# Designing a nanobody against an Actinomyces iron chaperone

The target is an iron chaperone from Actinomyces.

Target sequence: MTTPIDDYLAGLGEADREALEQLRSTILVVIPGATERLAYNLPAFRVAGKVLARFAAYKDHLSYFPHSGTVLAGIEPGLLEGLDHASKGTLRFGVDTPLAPELVEALIRAKAREVGLDLAPSTS

Starting nanobody, numbered sequentially along the chain: QVQLQESGGGLVQAGGSLRLSCAVSGIDFSRTEMYWYRQAPGKQRELVAIITIRGTPMYADSAKGRFTISRDNTKNTVYLQMDNLKPEDTAVYYCNAIRGRTQYWGQGTQVTVSS

In silico complex, binder last:
């Protein structure tokens, strides 16, 4: 079965698609019950009606959208080291500088806390 | 070159256990996140578990409570201990690593769980 995110990823160049497929897989480990949709024509992952993860590909970079300065402020600074996060609504990365799995989990859990959702732990 | 080689698969009865190993060469293992995927016949490949460079595991729902991922940086090896196996765990299991723009995959090891 194809999802809207499958269609979005199929339209990308191979390197971008592979990088975002891995990000997608990591997101789904953290929120396995998420509904995969497009929001504003970009991939989004929803749990209980709330978007907990979003990403996009652009011409010269990839982005993850925390869409909250509160989310980024709650992330351990070492996990953000080396990333372009000047905007509180965007983390930029590249196919050769993927987001670490620990960072992806931290971002999703911080967003869940902001919107009042309790998520099951991934570690056990 | 980078090589990943899985071993430890086989045929086991439901409720049994297997321990998979993936030996890694040609990459700085201690600075590499490692992944286990599986693919059942006619299904898409799915992520099962992640072990970070710090040794923190992350598990898909299908694996939680039954599977344990670990790594030994002195042996450049990642492991997947699979307990209480079920027929739906039948699949080819692959280890995976990423370096730069390239994903590396092993050949896979078959796990078959009979009822």
């Amino acid at each position: 079965m194809t999802t809207p995110i499958d269609d979005y990823l199929a339209g990308l160049g191979e390197a971008d698609r592979e990088a975002l497929e891995q990000l997608r897989s990591t997101i789904l480990v953290v929120i396995p019950g998420a509904t995969e949709r497009l929001a504003y024509n970009l991939p989004a992952f929803r749990v209980a009606g709330k978007v907990l993860a979003r990403f996009a590909a652009y011409k010269d970079h990839l982005s993850y959208f925390p869409h909250s300065g509160t989310v980024l402020a709650g992330i351990e600074p070492g996990l953000l080291e080396g990333l372009d996060h000047a905007s509180k609504g965007t983390l930029r990365f590249g196919v050769d500088t993927p987001l670490a799995p620990e960072l992806v989990e931290a971002l999703i859990r911080a967003k869940a806390r902001e919107v009042g959702l309790d998520l099951a732990p991934s570690t056990s | 070159q980078v090589q990943l080689q899985e071993s430890g698969g086989g045929l086991v009865q439901a409720g049994g256990s297997l321990r998979l190993s993936c030996a890694v060469s040609g990459i700085d293992f201690s600075r590499t996140e490692m992944y286990w995927y599986r693919q059942a016949p006619g299904k898409q490949r799915e992520l099962v578990a992640i072990i970070t460079i710090r040794g923190t595991p992350m598990y898909a729902d299908s694996a939680k409570g039954r599977f344990t991922i670990s790594r030994d940086n002195t042996k450049n090896t990642v492991y997947l201990q699979m307990d209480n196996l079920k027929p739906e765990d039948t699949a080819v299991y692959y280890c995976n690593a990423i370096r730069g723009r390239t994903q590396y995959w092993g050949q896979g090891t078959q796990v078959t769980v009979s009822s």

All structures and binding effects here are computed predictions, not experimental measurements.

## Round 1: threonine 56 to histidine

Q: The binder's Thr56, in CDR2, hydrogen-bonds to Glu102 on a target helix. How does histidine compare?

A: It ranks better, and this design becomes the incumbent. His56 bonds to the target's Glu105 instead, probably helped by its longer reach, while binder Thr52 stops packing against Glu102.

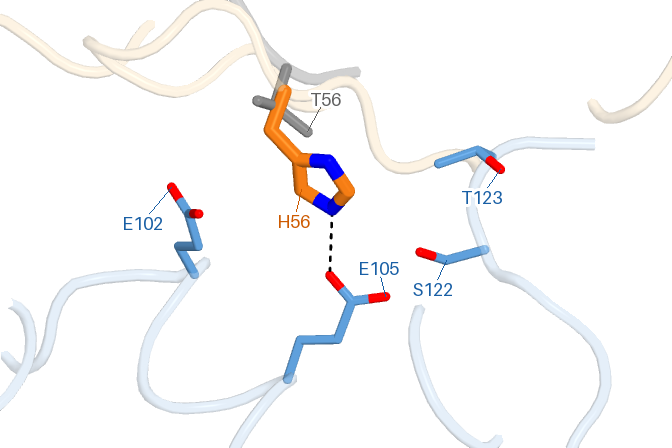
Threonine 56 to histidine near target Glu102 and Glu105, with the old side chain gray, the new one orange and target residues blue. Here and below, any dashes link polar atoms that lie close in one sampled model; only those that persist from model to model count as bonds in the text.

## Round 2: tyrosine 35 to phenylalanine

Q: In the incumbent, Tyr35 only grazes the target's Gln22 and Pro101. What happens without its hydroxyl?

A: The calculation strongly disfavors the change. Phe35 packs against both residues, so lost packing is no explanation. The hydroxyl, which bonds to Gln22 in the starting design, may still matter.

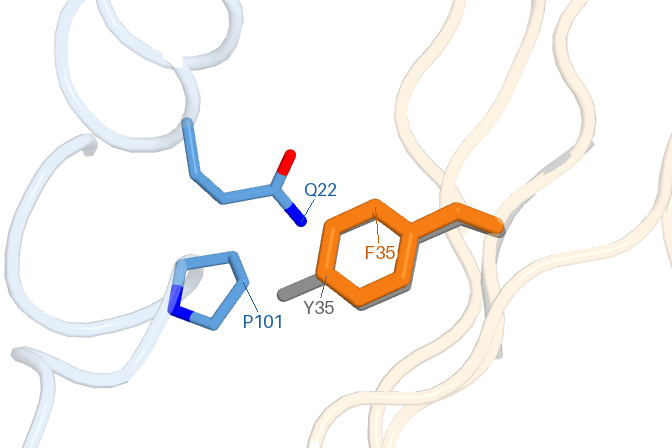
Tyrosine 35 to phenylalanine, with target Gln22 and Pro101.

## Round 3: arginine 101 to tyrosine

Q: The binder's Arg101, in CDR3, rests against Val95 and Asp96 in a target loop. Can tyrosine take its place?

A: The variant ranks far worse. Tyr101 keeps Val95 but loses Asp96, whose negative charge presumably suits arginine better than a neutral ring.

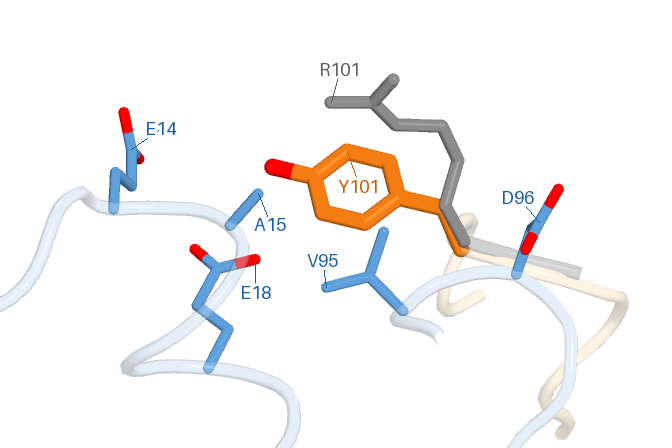
Arginine 101 to tyrosine, with target Glu18, Val95 and Asp96.

## Round 4: glycine 100 to arginine

Q: Gly100 in CDR3 lightly brushes the target's Val95, Asp96 and Pro98. What does a long, positive side chain do here?

A: It is predicted to weaken binding greatly. Arg100 makes only faint contact with Asp96 and forms no salt bridge. The loop may need glycine's small size or backbone freedom.

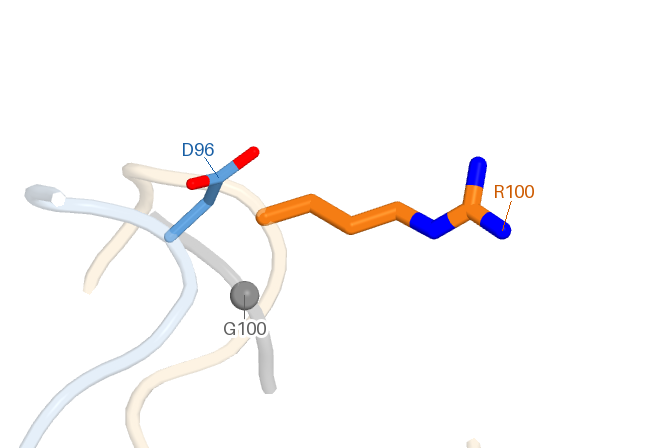
Glycine 100 to arginine, with target Asp96.

## Round 5: isoleucine 50 to tyrosine

Q: Ile50 in CDR2 packs against the target's helical Pro101. How does a larger, aromatic residue fare?

A: It ranks far worse, and the complex can no longer be modelled reliably. The ring plausibly crowds a space that fits isoleucine.

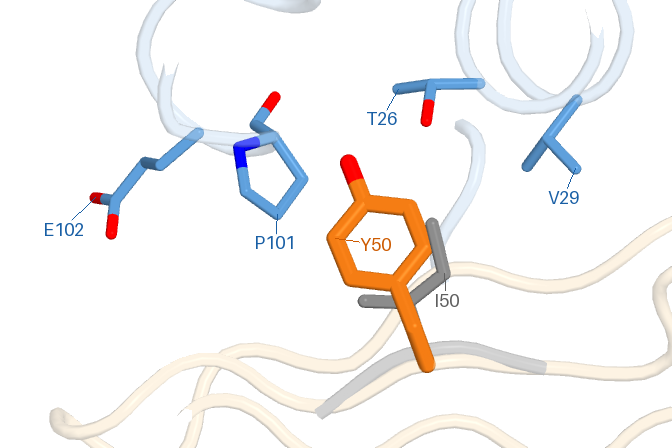
Isoleucine 50 to tyrosine, overlaid on the incumbent's pose, with target Thr26, Val29 and Pro101.

## Round 6: arginine 54 to methionine

Q: Arg54 in CDR2 forms salt bridges with the target's Glu76 and Glu102. Will a long but uncharged side chain serve?

A: The substitution is predicted to be very harmful. Met54 scarcely reaches Glu102 and the salt bridges vanish, suggesting that this acidic patch calls for positive charge.

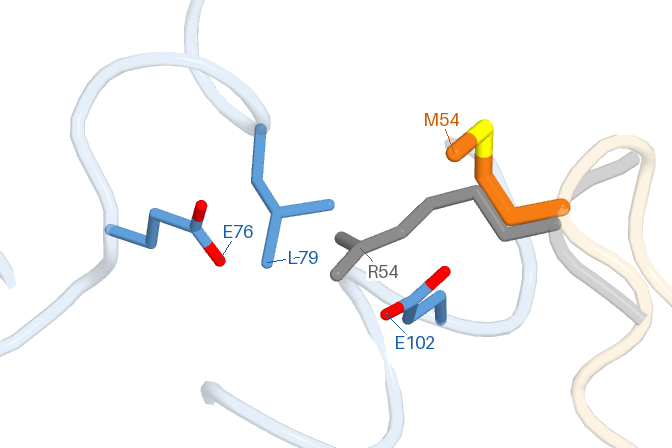
Arginine 54 to methionine, with target Glu76 and Glu102.

## Round 7: tyrosine 35 to asparagine

Q: The binder's Tyr35 still lies at the edge of contact with target Gln22 and Pro101. What about a small polar replacement?

A: Asparagine is heavily disfavored by the calculation. It just grazes Pro101, and the nanobody shifts. Binder His56 and Val-adjacent target contacts aside, the main costs appear in CDR2, which loses hydrogen bonds to target Glu105 and Ser122, and at binder Glu33, now close to the like-charged target Glu102. Taken with phenylalanine, this suggests that both ring and hydroxyl matter.

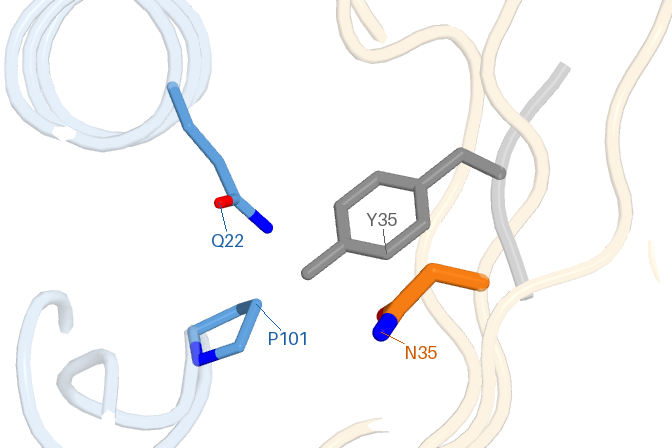
Tyrosine 35 to asparagine, with target Gln22 and Pro101.

## Round 8: proline 57 to histidine and glycine 100 to tyrosine

Q: The binder's Pro57 packs against Thr123 in the target's tail, while its Gly100 skims the loop around target Asp96. What if both grow?

A: The pair ranks far worse. His57 hydrogen-bonds to Thr123 and Tyr100 brushes target Glu81, but the binder moves and loses its bonds to Glu105 and Ser122. Round 4 makes the loss of glycine a suspect, though the two effects cannot be separated.

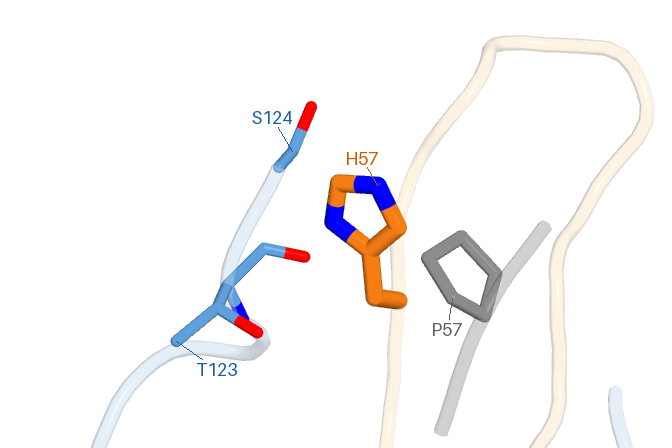
Proline 57 to histidine, with target Thr123 and Ser124.

## Round 9: tyrosine 59 to valine

Q: Tyr59 in CDR2 bonds backbone to backbone with the target's Ser122 and packs against Thr123. How does valine do?

A: The calculation favors it, and Val59 joins His56 in the incumbent. The backbone bond persists and packing moves to target Ser124, although binder Met58 loses touch with target Val29. Valine's preference for an extended backbone may suit this pairing with the tail.

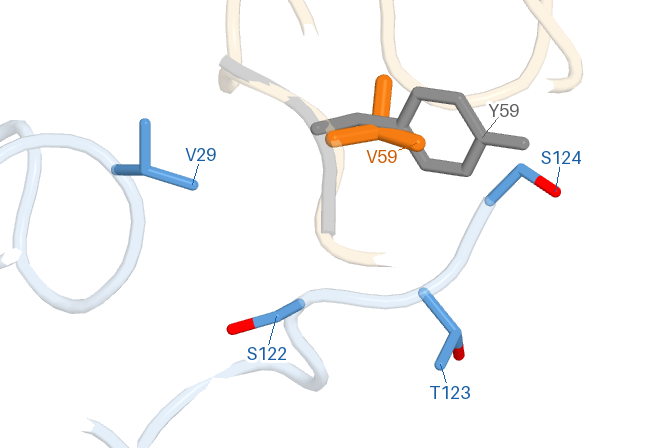
Tyrosine 59 to valine, with target Ser122, Thr123 and Ser124.

## Round 10: arginine 101 to tyrosine

Q: The binder's Arg101 now forms a salt bridge with target Asp96, besides packing against it and Val95. How does tyrosine fare in this setting?

A: Once more, predicted binding is much weaker. Tyr101 retains only Val95, and binder Tyr37 loses a hydrogen bond to target Gln22. Both attempts point to the value of a charged partner for Asp96.

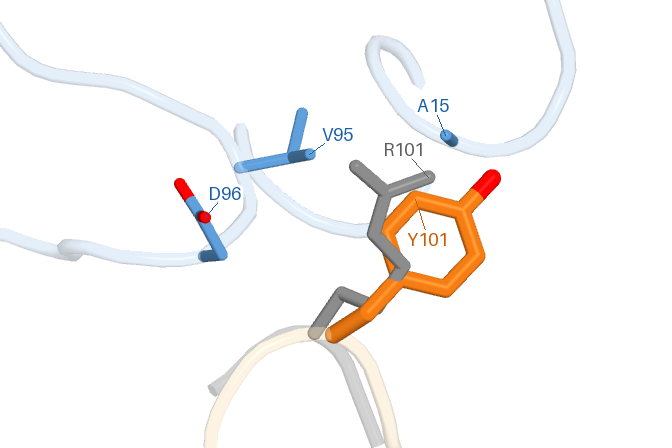
Arginine 101 to tyrosine, with target Val95 and Asp96.

## Round 11: isoleucine 98 to valine

Q: The binder's Ile98, in CDR3, leans on Gln22 in a target helix. Does trimming one carbon matter?

A: It is predicted to be harmless, but with no gain the incumbent stays. Val98 hardly touches Gln22, and binder Tyr37 and Arg54 lose their links to target Gln22 and Glu102. New contacts from binder Lys64 and Gly65 to target Ser124 may compensate.

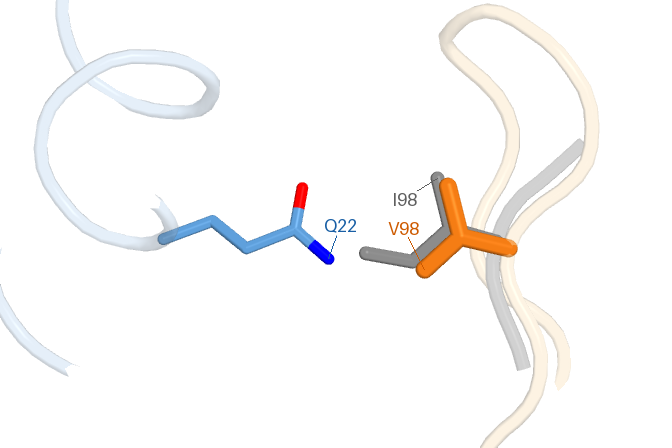
Isoleucine 98 to valine, with target Gln22.

## Round 12: proline 57 to serine and glutamine 103 to histidine

Q: The binder's Pro57 sits against target Thr123, and its Gln103, in CDR3, grazes the target's helical Glu18 and Gln22. What comes of replacing both?

A: The ranking is about the same, and neither substitution is kept. Ser57 makes only slight contact with the tail, while His103 packs against Gln22. A loss and a gain could be cancelling, or both could be neutral.

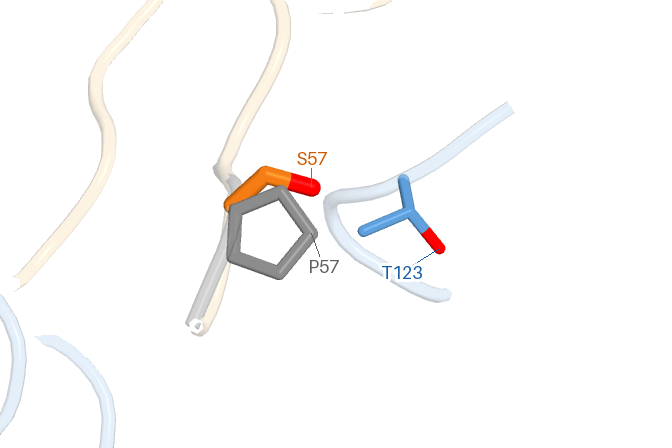
Proline 57 to serine, with target Thr123.

## Round 13: arginine 54 to leucine and histidine 56 to valine

Q: The binder's Arg54 pairs with target Glu76 and Glu102, and its His56 touches Glu102 and bonds to Glu105. How do hydrophobic replacements fare?

A: They rank far worse, leaving no trustworthy model of the complex. Neither side chain can hydrogen-bond to a glutamate. Given round 6, losing Arg54 might be enough, so valine's share is unknown.

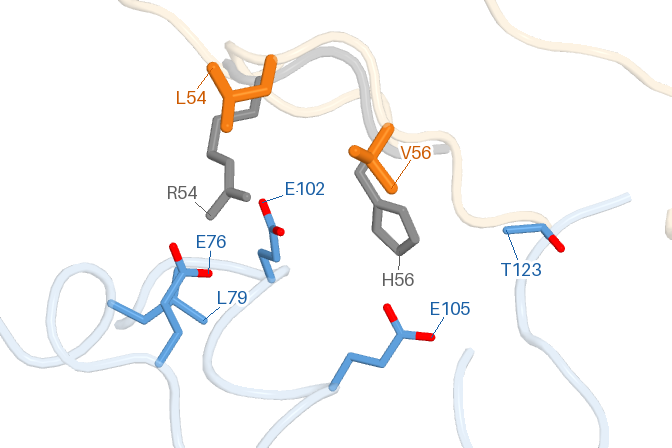
Arginine 54 to leucine and histidine 56 to valine, overlaid on the incumbent's pose, with target Glu76, Glu102 and Glu105.

## Round 14: glutamine 103 to tyrosine

Q: The binder's Gln103 is only marginally in contact with target Glu18 and Gln22. What does an aromatic ring change?

A: The calculation has no real preference, so glutamine stays. Tyr103 packs against both residues and hydrogen-bonds to the Glu18 backbone, yet these added contacts bring no predicted benefit.

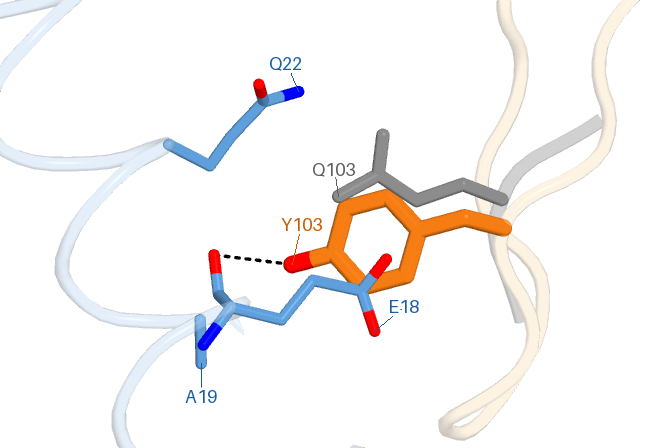
Glutamine 103 to tyrosine, with target Glu18 and Gln22.

## Round 15: isoleucine 50 to valine

Q: The binder's Ile50 rests on target Pro101. What happens with a slightly smaller side chain?

A: Valine is predicted to weaken binding sharply. It still packs against Pro101, as binder Tyr35 now does too, so the contacts do not explain the drop. With tyrosine also disfavored, a close size requirement seems likely.

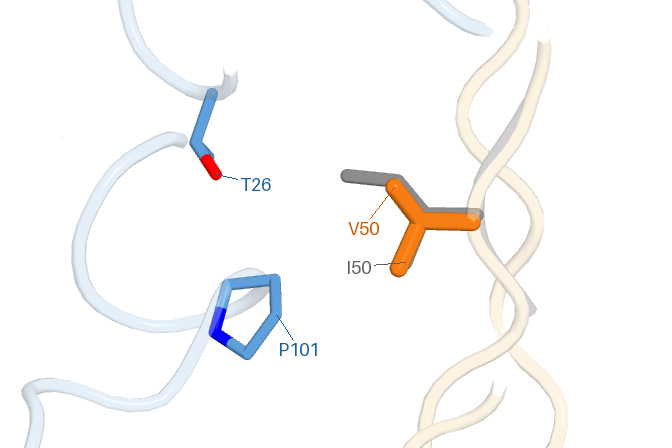
Isoleucine 50 to valine, with target Thr26 and Pro101.

## Round 16: proline 57 to threonine

Q: The binder's Pro57 packs against target Thr123. How does threonine perform there?

A: It ranks worse. Thr57 keeps only a faint contact with Thr123. Serine loosens that contact too, in a pair with no net cost, so lost packing is at most a tentative explanation.

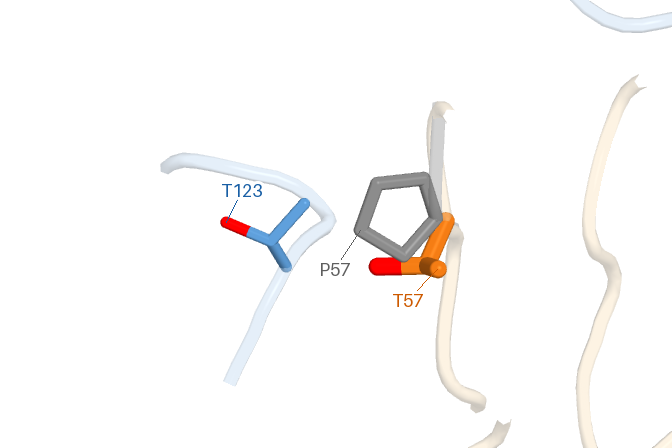
Proline 57 to threonine, with target Thr123.

## Round 17: glutamate 33 to aspartate and glutamine 103 to arginine

Q: Glu33 in CDR1 packs against target Pro101, and binder Gln103 skims target Glu18 and Gln22. What do a shorter acid and a new positive charge do together?

A: They are predicted to be helpful, and both enter the incumbent. Asp33 keeps the Pro101 contact, and binder Gly65 gains a backbone bond to target Ser124. Arg103 packs against Glu18, bonds to its backbone and forms a salt bridge with it. That bridge, which tyrosine cannot offer, is a plausible cause, but neither substitution is tested alone.

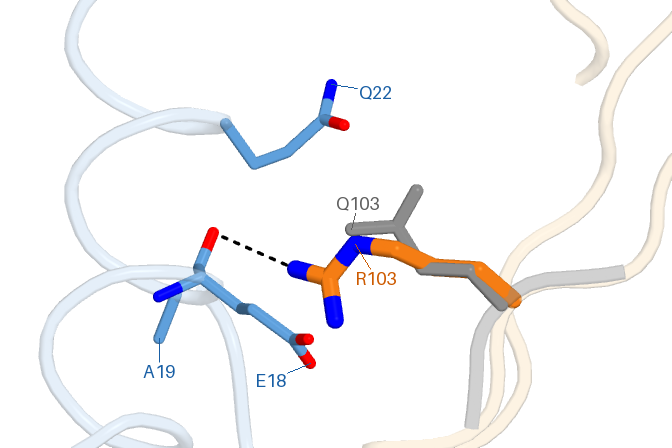
Glutamine 103 to arginine, with target Glu18 and Gln22.

## The resulting design

The best design carries Asp33, His56, Val59 and Arg103. It ranks far better than the start, and its interface is predicted with confidence.

Final sequence: QVQLQESGGGLVQAGGSLRLSCAVSGIDFSRTDMYWYRQAPGKQRELVAIITIRGHPMVADSAKGRFTISRDNTKNTVYLQMDNLKPEDTAVYYCNAIRGRTRYWGQGTQVTVSS

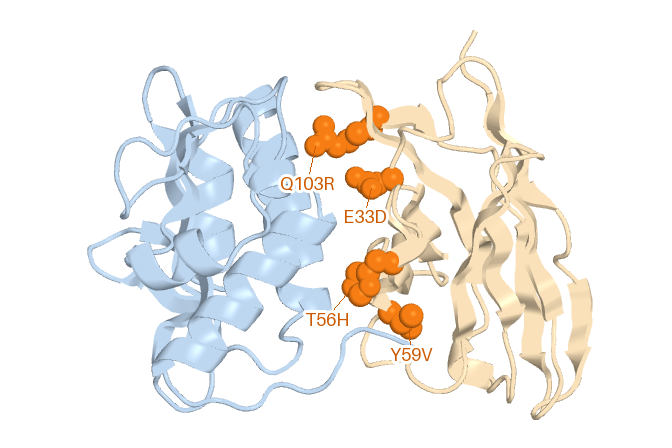
The whole final complex, with the target pale blue, the binder pale orange and side chains that differ from the start as orange spheres.

## What this target wants from a binder

The predictions favor positive or hydrogen-bonding partners for the target's acidic residues. Binder Arg54 meets Glu76 and Glu102, Arg101 meets Asp96, and His56 meets Glu105. Arg103 pairs with Glu18, though its benefit is seen only alongside Asp33.

Around target Pro101, the calculation prefers isoleucine at binder position 50 and tyrosine at 35. Along the target's tail, it favors valine at 59, bonded through its backbone to Ser122, and proline over threonine at 57. Binder positions 98 and 103 appear more tolerant.

The changes to avoid, by these predictions, are removing the charge at binder positions 54 or 101, resizing Ile50, replacing Tyr35 and putting a bulky residue in place of Gly100.